Engineer: A phenylalanine sits on a loop between strands in our target, the GOLD domain of human SEC14-like protein 2.

The target sequence is: KQQYEHSVQISRGSSHQVEYEILFPGCVLRWQFMSDGADVGFGIFLKTKMGERQRAGEMTEVLPNQRYNSHLVPEDGTLTCSDPGIYVLRFDNTYSFIHAKKVNFTVEV

The starting design, an 88-residue minibinder, is: PPLSPAELLRRMREVVEAARRGEGDEKELQRRFLQLFKALAEQAGDDPALREELSAVGQEFASAFDPETQVALRQRMNRRAQAVRAAQ

This is the structural model for those sequences.
Amino acid sequence: KQQYEHSVQISRGSSHQVEYEILFPGCVLRWQFMSDGADVGFGIFLKTKMGERQRAGEMTEVLPNQRYNSHLVPEDGTLTCSDPGIYVLRFDNTYSFIHAKKVNFTVEV
Amino acid sequence: PPLSPAELLRRMREVVEAARRGEGDEKELQRRFLQLFKALAEQAGDDPALREELSAVGQEFASAFDPETQVALRQRMNRRAQAVRAAQ
Repeated sequence: KQQYEHSVQISRGSSHQVEYEILFPGCVLRWQFMSDGADVGFGIFLKTKMGERQRAGEMTEVLPNQRYNSHLVPEDGTLTCSDPGIYVLRFDNTYSFIHAKKVNFTVEV
Repeated sequence: PPLSPAELLRRMREVVEAARRGEGDEKELQRRFLQLFKALAEQAGDDPALREELSAVGQEFASAFDPETQVALRQRMNRRAQAVRAAQ
């Protein structure tokens, strides 16, 4: 039984970011997500500034942004975080001109 | 009234020193440290200097224990800090 803690609707041309603080090297981030009816972009970034939301190009890429067929097969993964900081899980729909995306996801630290 | 970040850090470092010297009950030291850690995390918010101090003192505390305990404590502290952040 697939249960997700969070659900988000991402407008066409937009993205959705969630932040997770890692205080200690070697801590593990775990994620699972599934999208409804269509693929979605996903990547993980490390912020370079505290506070304000940063755009993807302003952050250090930790897991390259890619489009996933998460509507066909749920995506799950882990990242052992080698550096402390604010890690940003980014769901990307910036390439879509017409379709909003619904994403269900769980993140564990 | 709540303790200041400086006072919280001072008390946390006292617990670190007690752990380094092997003084007292290990589980009681961990309980006390985690209570202080949560309190400092609550007050730190997005202040980068306080977040850095929180990380530093947490690593100092964990280093006083065996490797398996260090891993467990780091995960507990990280989860505590994330829970505080999510509540704010």

How do they meet?

Analyst: Every structure and outcome here is a computed prediction, not a measurement. That phenylalanine, target Phe24, lies against binder Phe37 from helix 2, Gln59 from helix 3, and Arg74 and Met77 from helix 4. Binder Ser55, Asn78, Arg79 and Gln82 hydrogen-bond to the target's backbone, while binder Arg51 and Arg85 form salt bridges with target Glu21 and Glu19, respectively.

Engineer: Call the best design at each point the parent sequence. What does Arg51Asn/Arg79Phe do to it?

Analyst: It ranks worse, so the starting design stays. In helix 3, Arg51 pairs with target Glu21; in helix 4, Arg79 touches target Val109 and bonds to its backbone. The variant cannot be placed reliably, so blaming the loss of those contacts is only an inference.

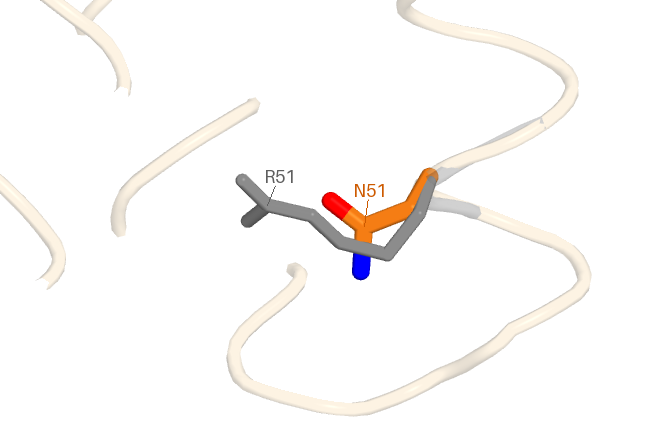
Arg51Asn, with the old binder overlaid on the new pose and no target residue near enough to draw; close-ups show old side chains gray, new ones orange and target residues blue. Here and below, any dashes link polar atoms that lie close in one sampled model; the description keeps to bonds found in a majority of the models.

Engineer: What about Asn78Gln/Gln82Glu, in helix 4?

Analyst: The modelled interface improves, and this becomes the parent sequence. Like asparagine, Gln78 bonds to the backbone of target Glu21 and Leu23 and rests against Ile22 and Cys27. Glu82 keeps target Val109 but gives up Tyr20 and the Glu21 backbone bond. Binder Ser55 gains packing, while Arg79 and Arg85 lose contacts. The longer amide may reach the backbone more comfortably, but neither edit is isolated.

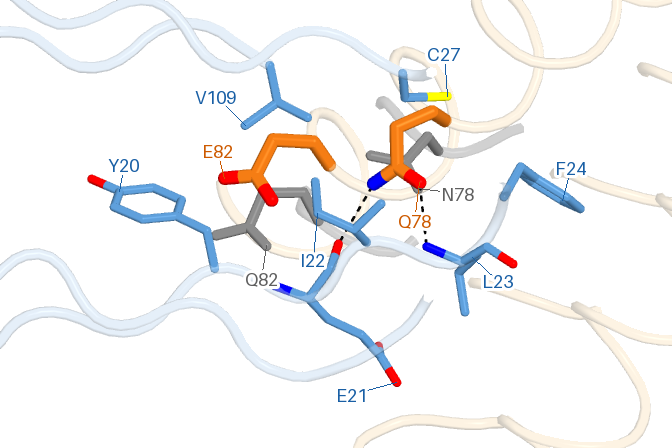
Asn78Gln/Gln82Glu with target Tyr20, Glu21, Ile22, Leu23, Cys27 and Val109.

Engineer: And Gln59Val, in helix 3?

Analyst: That ranks worse and is dropped. Valine touches target Phe24 as glutamine does, and binder Arg74 and Arg79 even gain bonds to the target's backbone. The contacts don't explain the decline, though valine's branched side chain generally suits helices poorly.

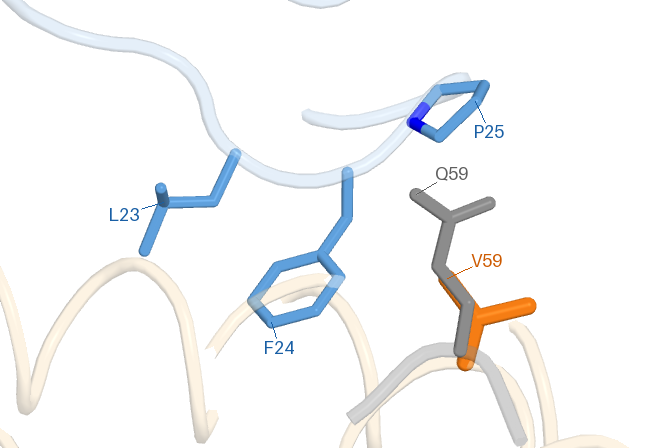
Gln59Val beside target Leu23, Phe24 and Pro25.

Engineer: How does Glu23Arg, in a binder loop, fare?

Analyst: The ranking is essentially unchanged, so the parent sequence stands. Neither side chain consistently reaches the target. Binder Arg51 adds packing with target Glu21, and binder Arg79 a backbone bond to target Val109, without evident benefit.

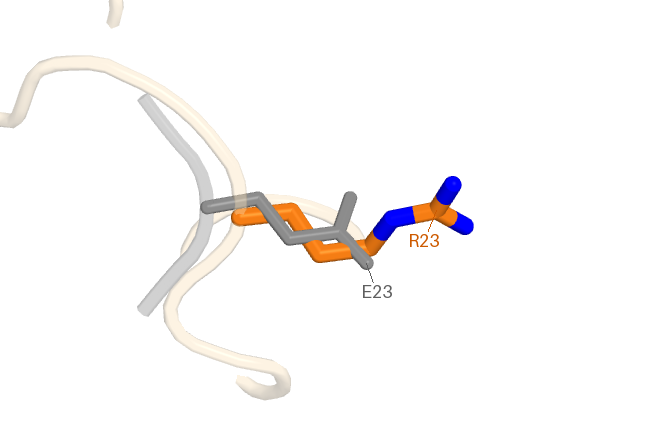
Glu23Arg, with no target residue near enough to draw.

Engineer: What of the same swap in helix 3, Glu52Arg?

Analyst: By the model it is more likely to bind, and it is carried forward. Position 52 has no lasting target contact before or after. Binder Arg79 regains its bond to the backbone of target Val109, but that also happens in the last two trials, so the contacts leave this gain unexplained.

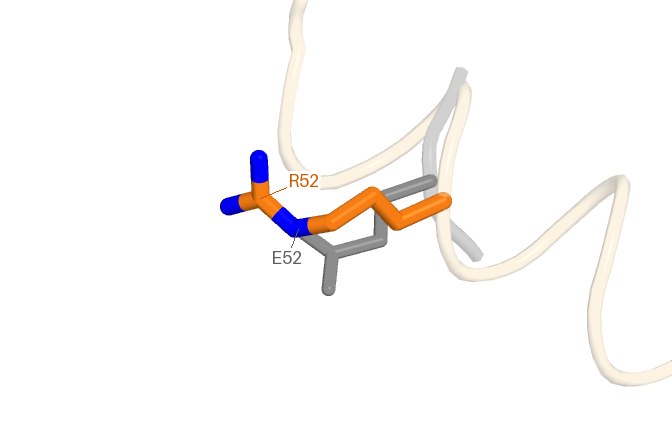
Glu52Arg, with no target residue within drawing range.

Engineer: What happens with Pro48Val/Arg85Tyr?

Analyst: The modelled interface deteriorates sharply, and neither edit is kept. In helix 3, valine touches target Met50 just as proline does. In helix 4, Arg85 by now forms a salt bridge with target Glu21, which tyrosine only grazes. Binder Gln75 also loses target Cys27 and Val28, and binder Arg79 ends up near the like-charged target Arg30. That wider disturbance of helix 4 may matter more than the bridge.

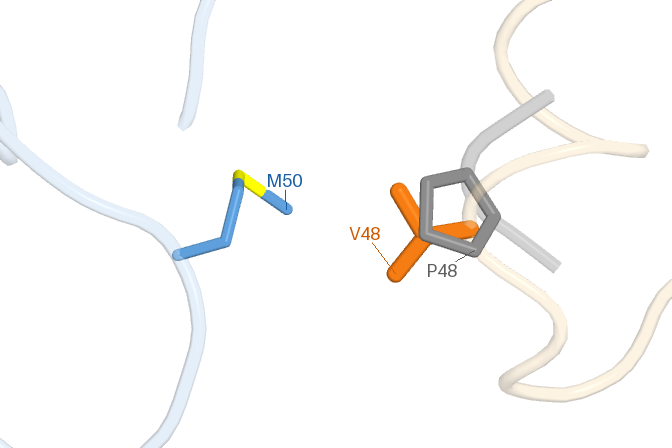
Pro48Val next to target Met50.

Engineer: And Ser55Gln/Gln78Asp?

Analyst: It ranks far worse and is discarded. In the parent sequence, Ser55 and Gln78 bond to the backbone of target Leu23, and Gln78 to that of Glu21 too. The variant has no trustworthy placement. Plausibly glutamine crowds position 55, or aspartate fails because it cannot donate a hydrogen bond as an amide does.

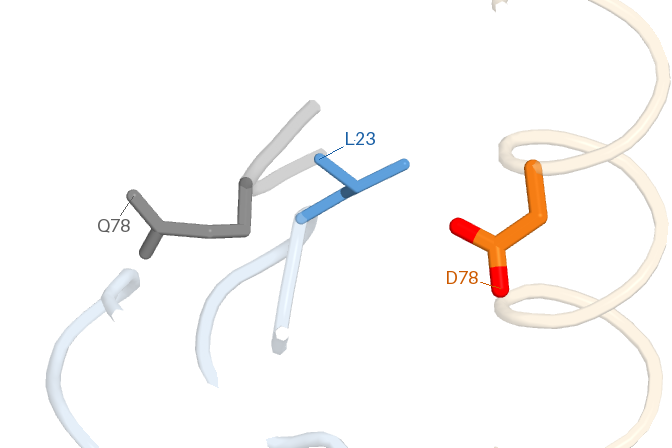
Gln78Asp near target Leu23, with the old binder overlaid on the new pose.

Engineer: How about Arg51Leu/Arg74Met?

Analyst: It probably ranks worse, so the parent sequence holds. Leu51 trades the salt bridge with target Glu21 for contact with Leu23, while Met74 still lies against target Phe24. Binder Arg85 loses its Glu21 bridge as well. Extra packing by binder Gln78 seems not to repay the lost charge pairing.

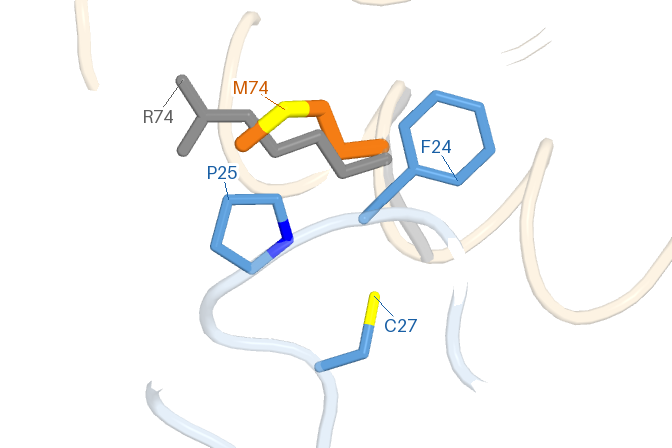
Arg74Met with target Phe24, Pro25 and Cys27.

Engineer: What does Arg51Tyr/Gln78Tyr give?

Analyst: A design far less likely to bind, by the model, which is set aside. The binder sits differently, and neither tyrosine keeps hold of the target. The salt bridge to target Glu21 and the backbone bonds from position 78 vanish together, so the blame cannot be divided.

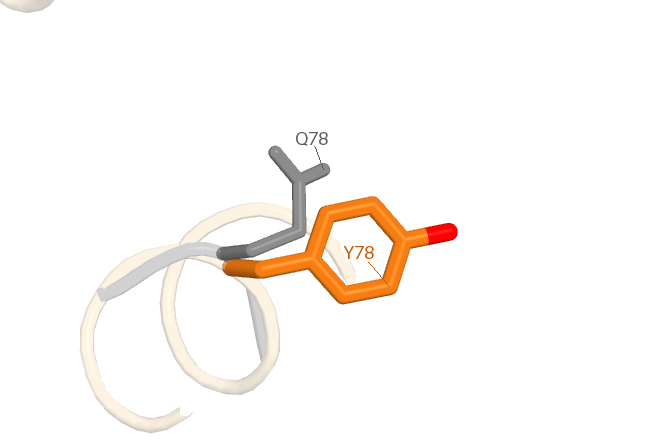
Gln78Tyr, with the old binder overlaid on the new pose and no target residue close enough to show.

Engineer: And Gln75Ile, in helix 4?

Analyst: This ranks far worse, and glutamine stays. Gln75 lies against target Cys27 and bonds to the backbone of Val28, whereas isoleucine maintains neither contact. Binder Gln78 and Arg79 lose contacts too, despite new packing elsewhere. This target strand apparently needs a polar partner for its backbone, which a hydrocarbon side chain cannot supply.

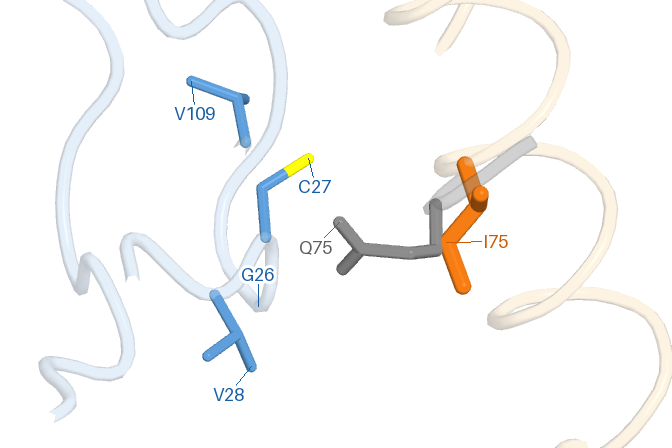
Gln75Ile with target Gly26, Cys27, Val28 and Val109.

Engineer: What about Ser55Ala/Arg85Lys?

Analyst: It ranks better and becomes the parent sequence. Ala55 still nestles against target Leu23, without serine's backbone bond, and Lys85 does not sustain arginine's bridge to target Glu21. Those losses don't explain a gain, but they suggest these polar contacts are dispensable. Alanine may favor the helix and suit the nonpolar leucine, though its effect is not separated from lysine's.

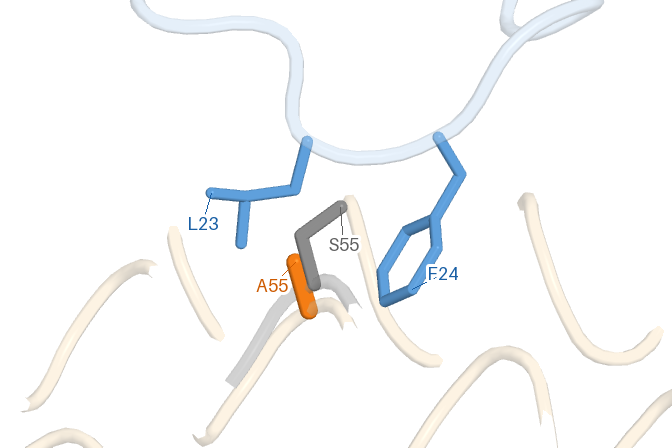
Ser55Ala beside target Leu23 and Phe24.

Engineer: How does Arg51Lys/Ala55Tyr compare?

Analyst: The modelled interface deteriorates greatly, so the pair is dropped. Lys51 preserves the packing and salt bridge with target Glu21, and Tyr55 reaches target Phe24 as well as Leu23. However, like charges now approach: binder Asp46 nears target Glu21, and binder Arg79 nears target Arg30. The bulky ring may nudge the binder into a poorer fit.

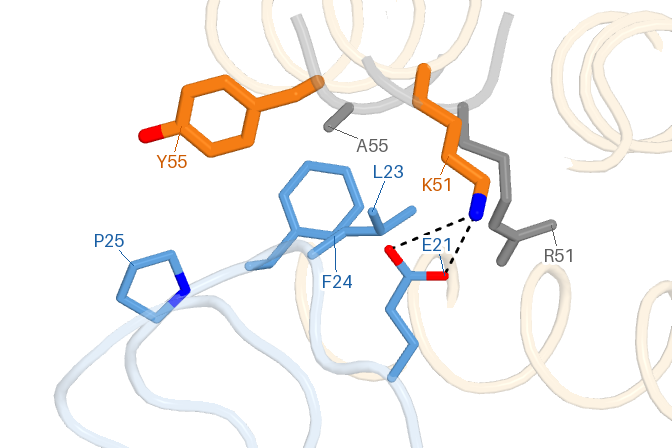
Arg51Lys/Ala55Tyr with target Glu21, Leu23, Phe24 and Pro25.

Engineer: And Gln59Ile/Arg74Trp?

Analyst: By the model, that is much less likely to bind, and it is not kept. Both positions still touch target Phe24, but Trp74 merely rests against target Pro25, where arginine bonds to the backbone. Binder Arg51 loses packing, and Arg79 its backbone bond. The bulky tryptophan, another branched residue at 59, or both could be responsible.

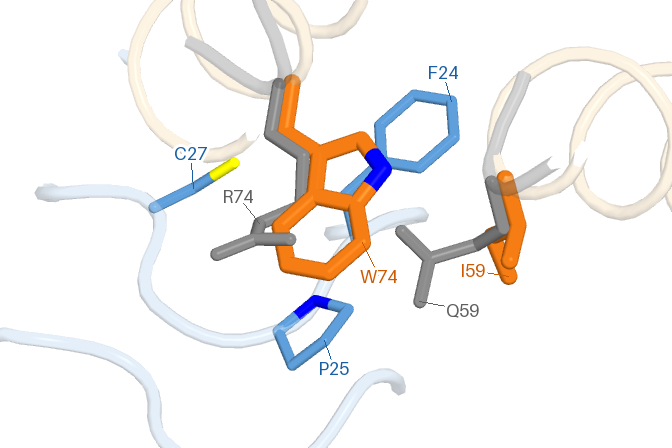
Gln59Ile/Arg74Trp with target Phe24, Pro25 and Cys27.

Engineer: What comes of Leu54Trp/Met77Tyr?

Analyst: It ranks far worse, leaving the parent sequence in place. Leu54, in helix 3, only brushes target Leu23 and Phe24, while Met77, in helix 4, presses against Phe24. No dependable arrangement emerges for the variant. Perhaps the larger rings overfill the space that receives the target loop.

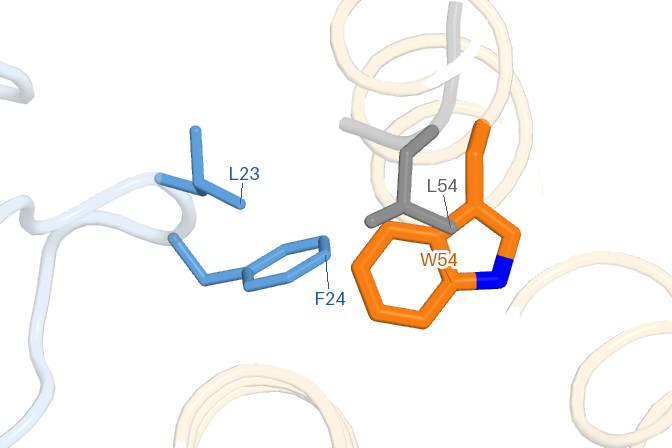
Leu54Trp beside target Leu23 and Phe24.

Engineer: What does Gln78Trp do alone?

Analyst: The modelled interface deteriorates severely, and the edit is rejected. Glutamine's bonds to target Glu21 and Leu23 disappear, along with its packing against Ile22 and Cys27. Tryptophan finds no stable contact, and the binder shifts. An edit here evidently suffices to change the pose.

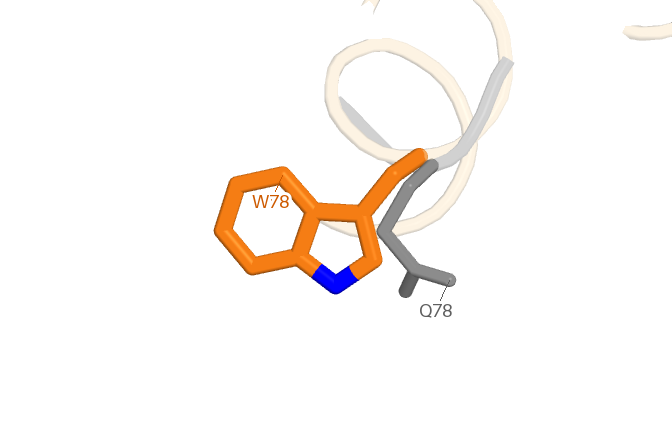
Gln78Trp, with the old binder superposed on the new pose and no target residue in range.

Engineer: And Gln75Glu/Gln78Glu?

Analyst: That ranks worse, so both glutamines remain. They engage the target's backbone at Val28, Glu21 and Leu23, whereas neither glutamate holds a contact in the altered pose. Glutamate has nearly the same shape, which points to its charge or its missing hydrogen-bond donor.

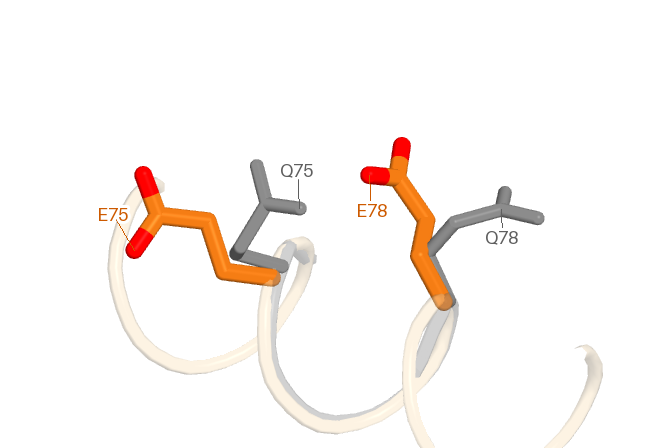
Gln75Glu/Gln78Glu, with the old binder overlaid on the new pose and no target residue near enough to draw.

Engineer: How about Gln78Leu?

Analyst: The model makes it far less likely to bind, and it is dropped. The binder again sits differently, with leucine replacing none of glutamine's contacts around target Ile22. Since leucine is of similar size, the lost amide is a likelier cause than bulk.

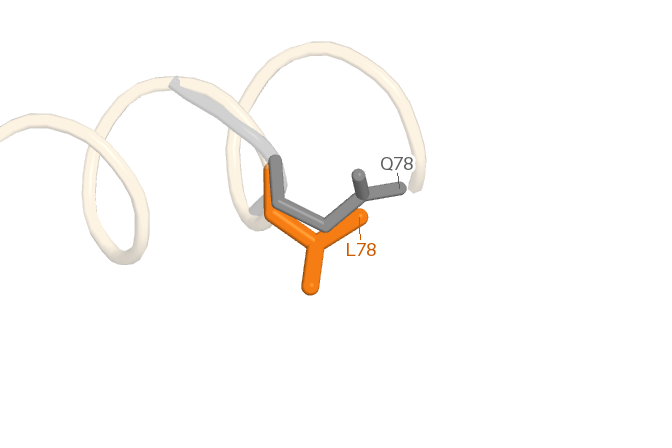
Gln78Leu, with the old binder superposed on the new pose and no target residue close enough to show.

Engineer: And Glu68Pro/Gln78Glu?

Analyst: It ranks far worse and is not adopted. Position 68, in helix 4, has no regular target contact either way. Glu78 loses glutamine's backbone bonds and packing, and the pose changes. That fits a need for the amide, although proline might also disturb the helix.

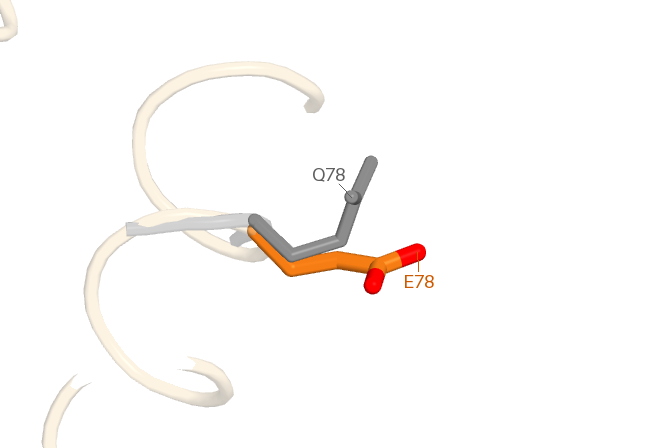
Gln78Glu, with the old binder overlaid on the new pose and no target residue in range.

Engineer: Which design is best overall?

Analyst: The one carrying Glu52Arg/Ser55Ala/Asn78Gln/Gln82Glu/Arg85Lys. It ranks far better than the start, and its interface is predicted with moderate confidence.

Its sequence is: PPLSPAELLRRMREVVEAARRGEGDEKELQRRFLQLFKALAEQAGDDPALRRELAAVGQEFASAFDPETQVALRQRMQRRAEAVKAAQ

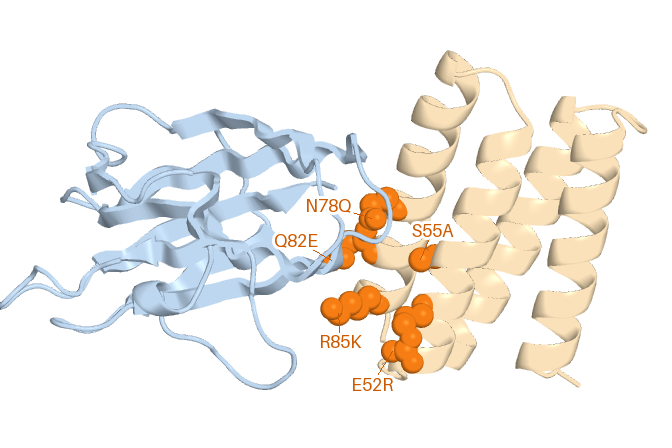
The final complex, with the target pale blue, the binder pale orange and side chains that differ from the start as orange spheres.

Engineer: So what does this target want from a binder?

Analyst: The predictions favor amides on helix 4 that bond to the target's backbone: Gln78 at target Glu21 and Leu23, and Gln75 at target Val28. Single edits support these most clearly. Around target Phe24, they favor keeping binder Phe37, Gln59, Arg74 and Met77, with a small residue such as Ala55 against target Leu23. Binder Arg51 supplies a positive partner for target Glu21, while binder Arg79 and Glu82 cover target Val109, with Glu82 also touching target Tyr20. Binder Arg52 is favored without any steady contact.

They disfavor hydrophobic or acidic replacements at binder positions 75 and 78, and valine at 59. On the weaker evidence of paired edits, they also disfavor large rings at 54, 55, 74 and 77, and removing the charge at 51.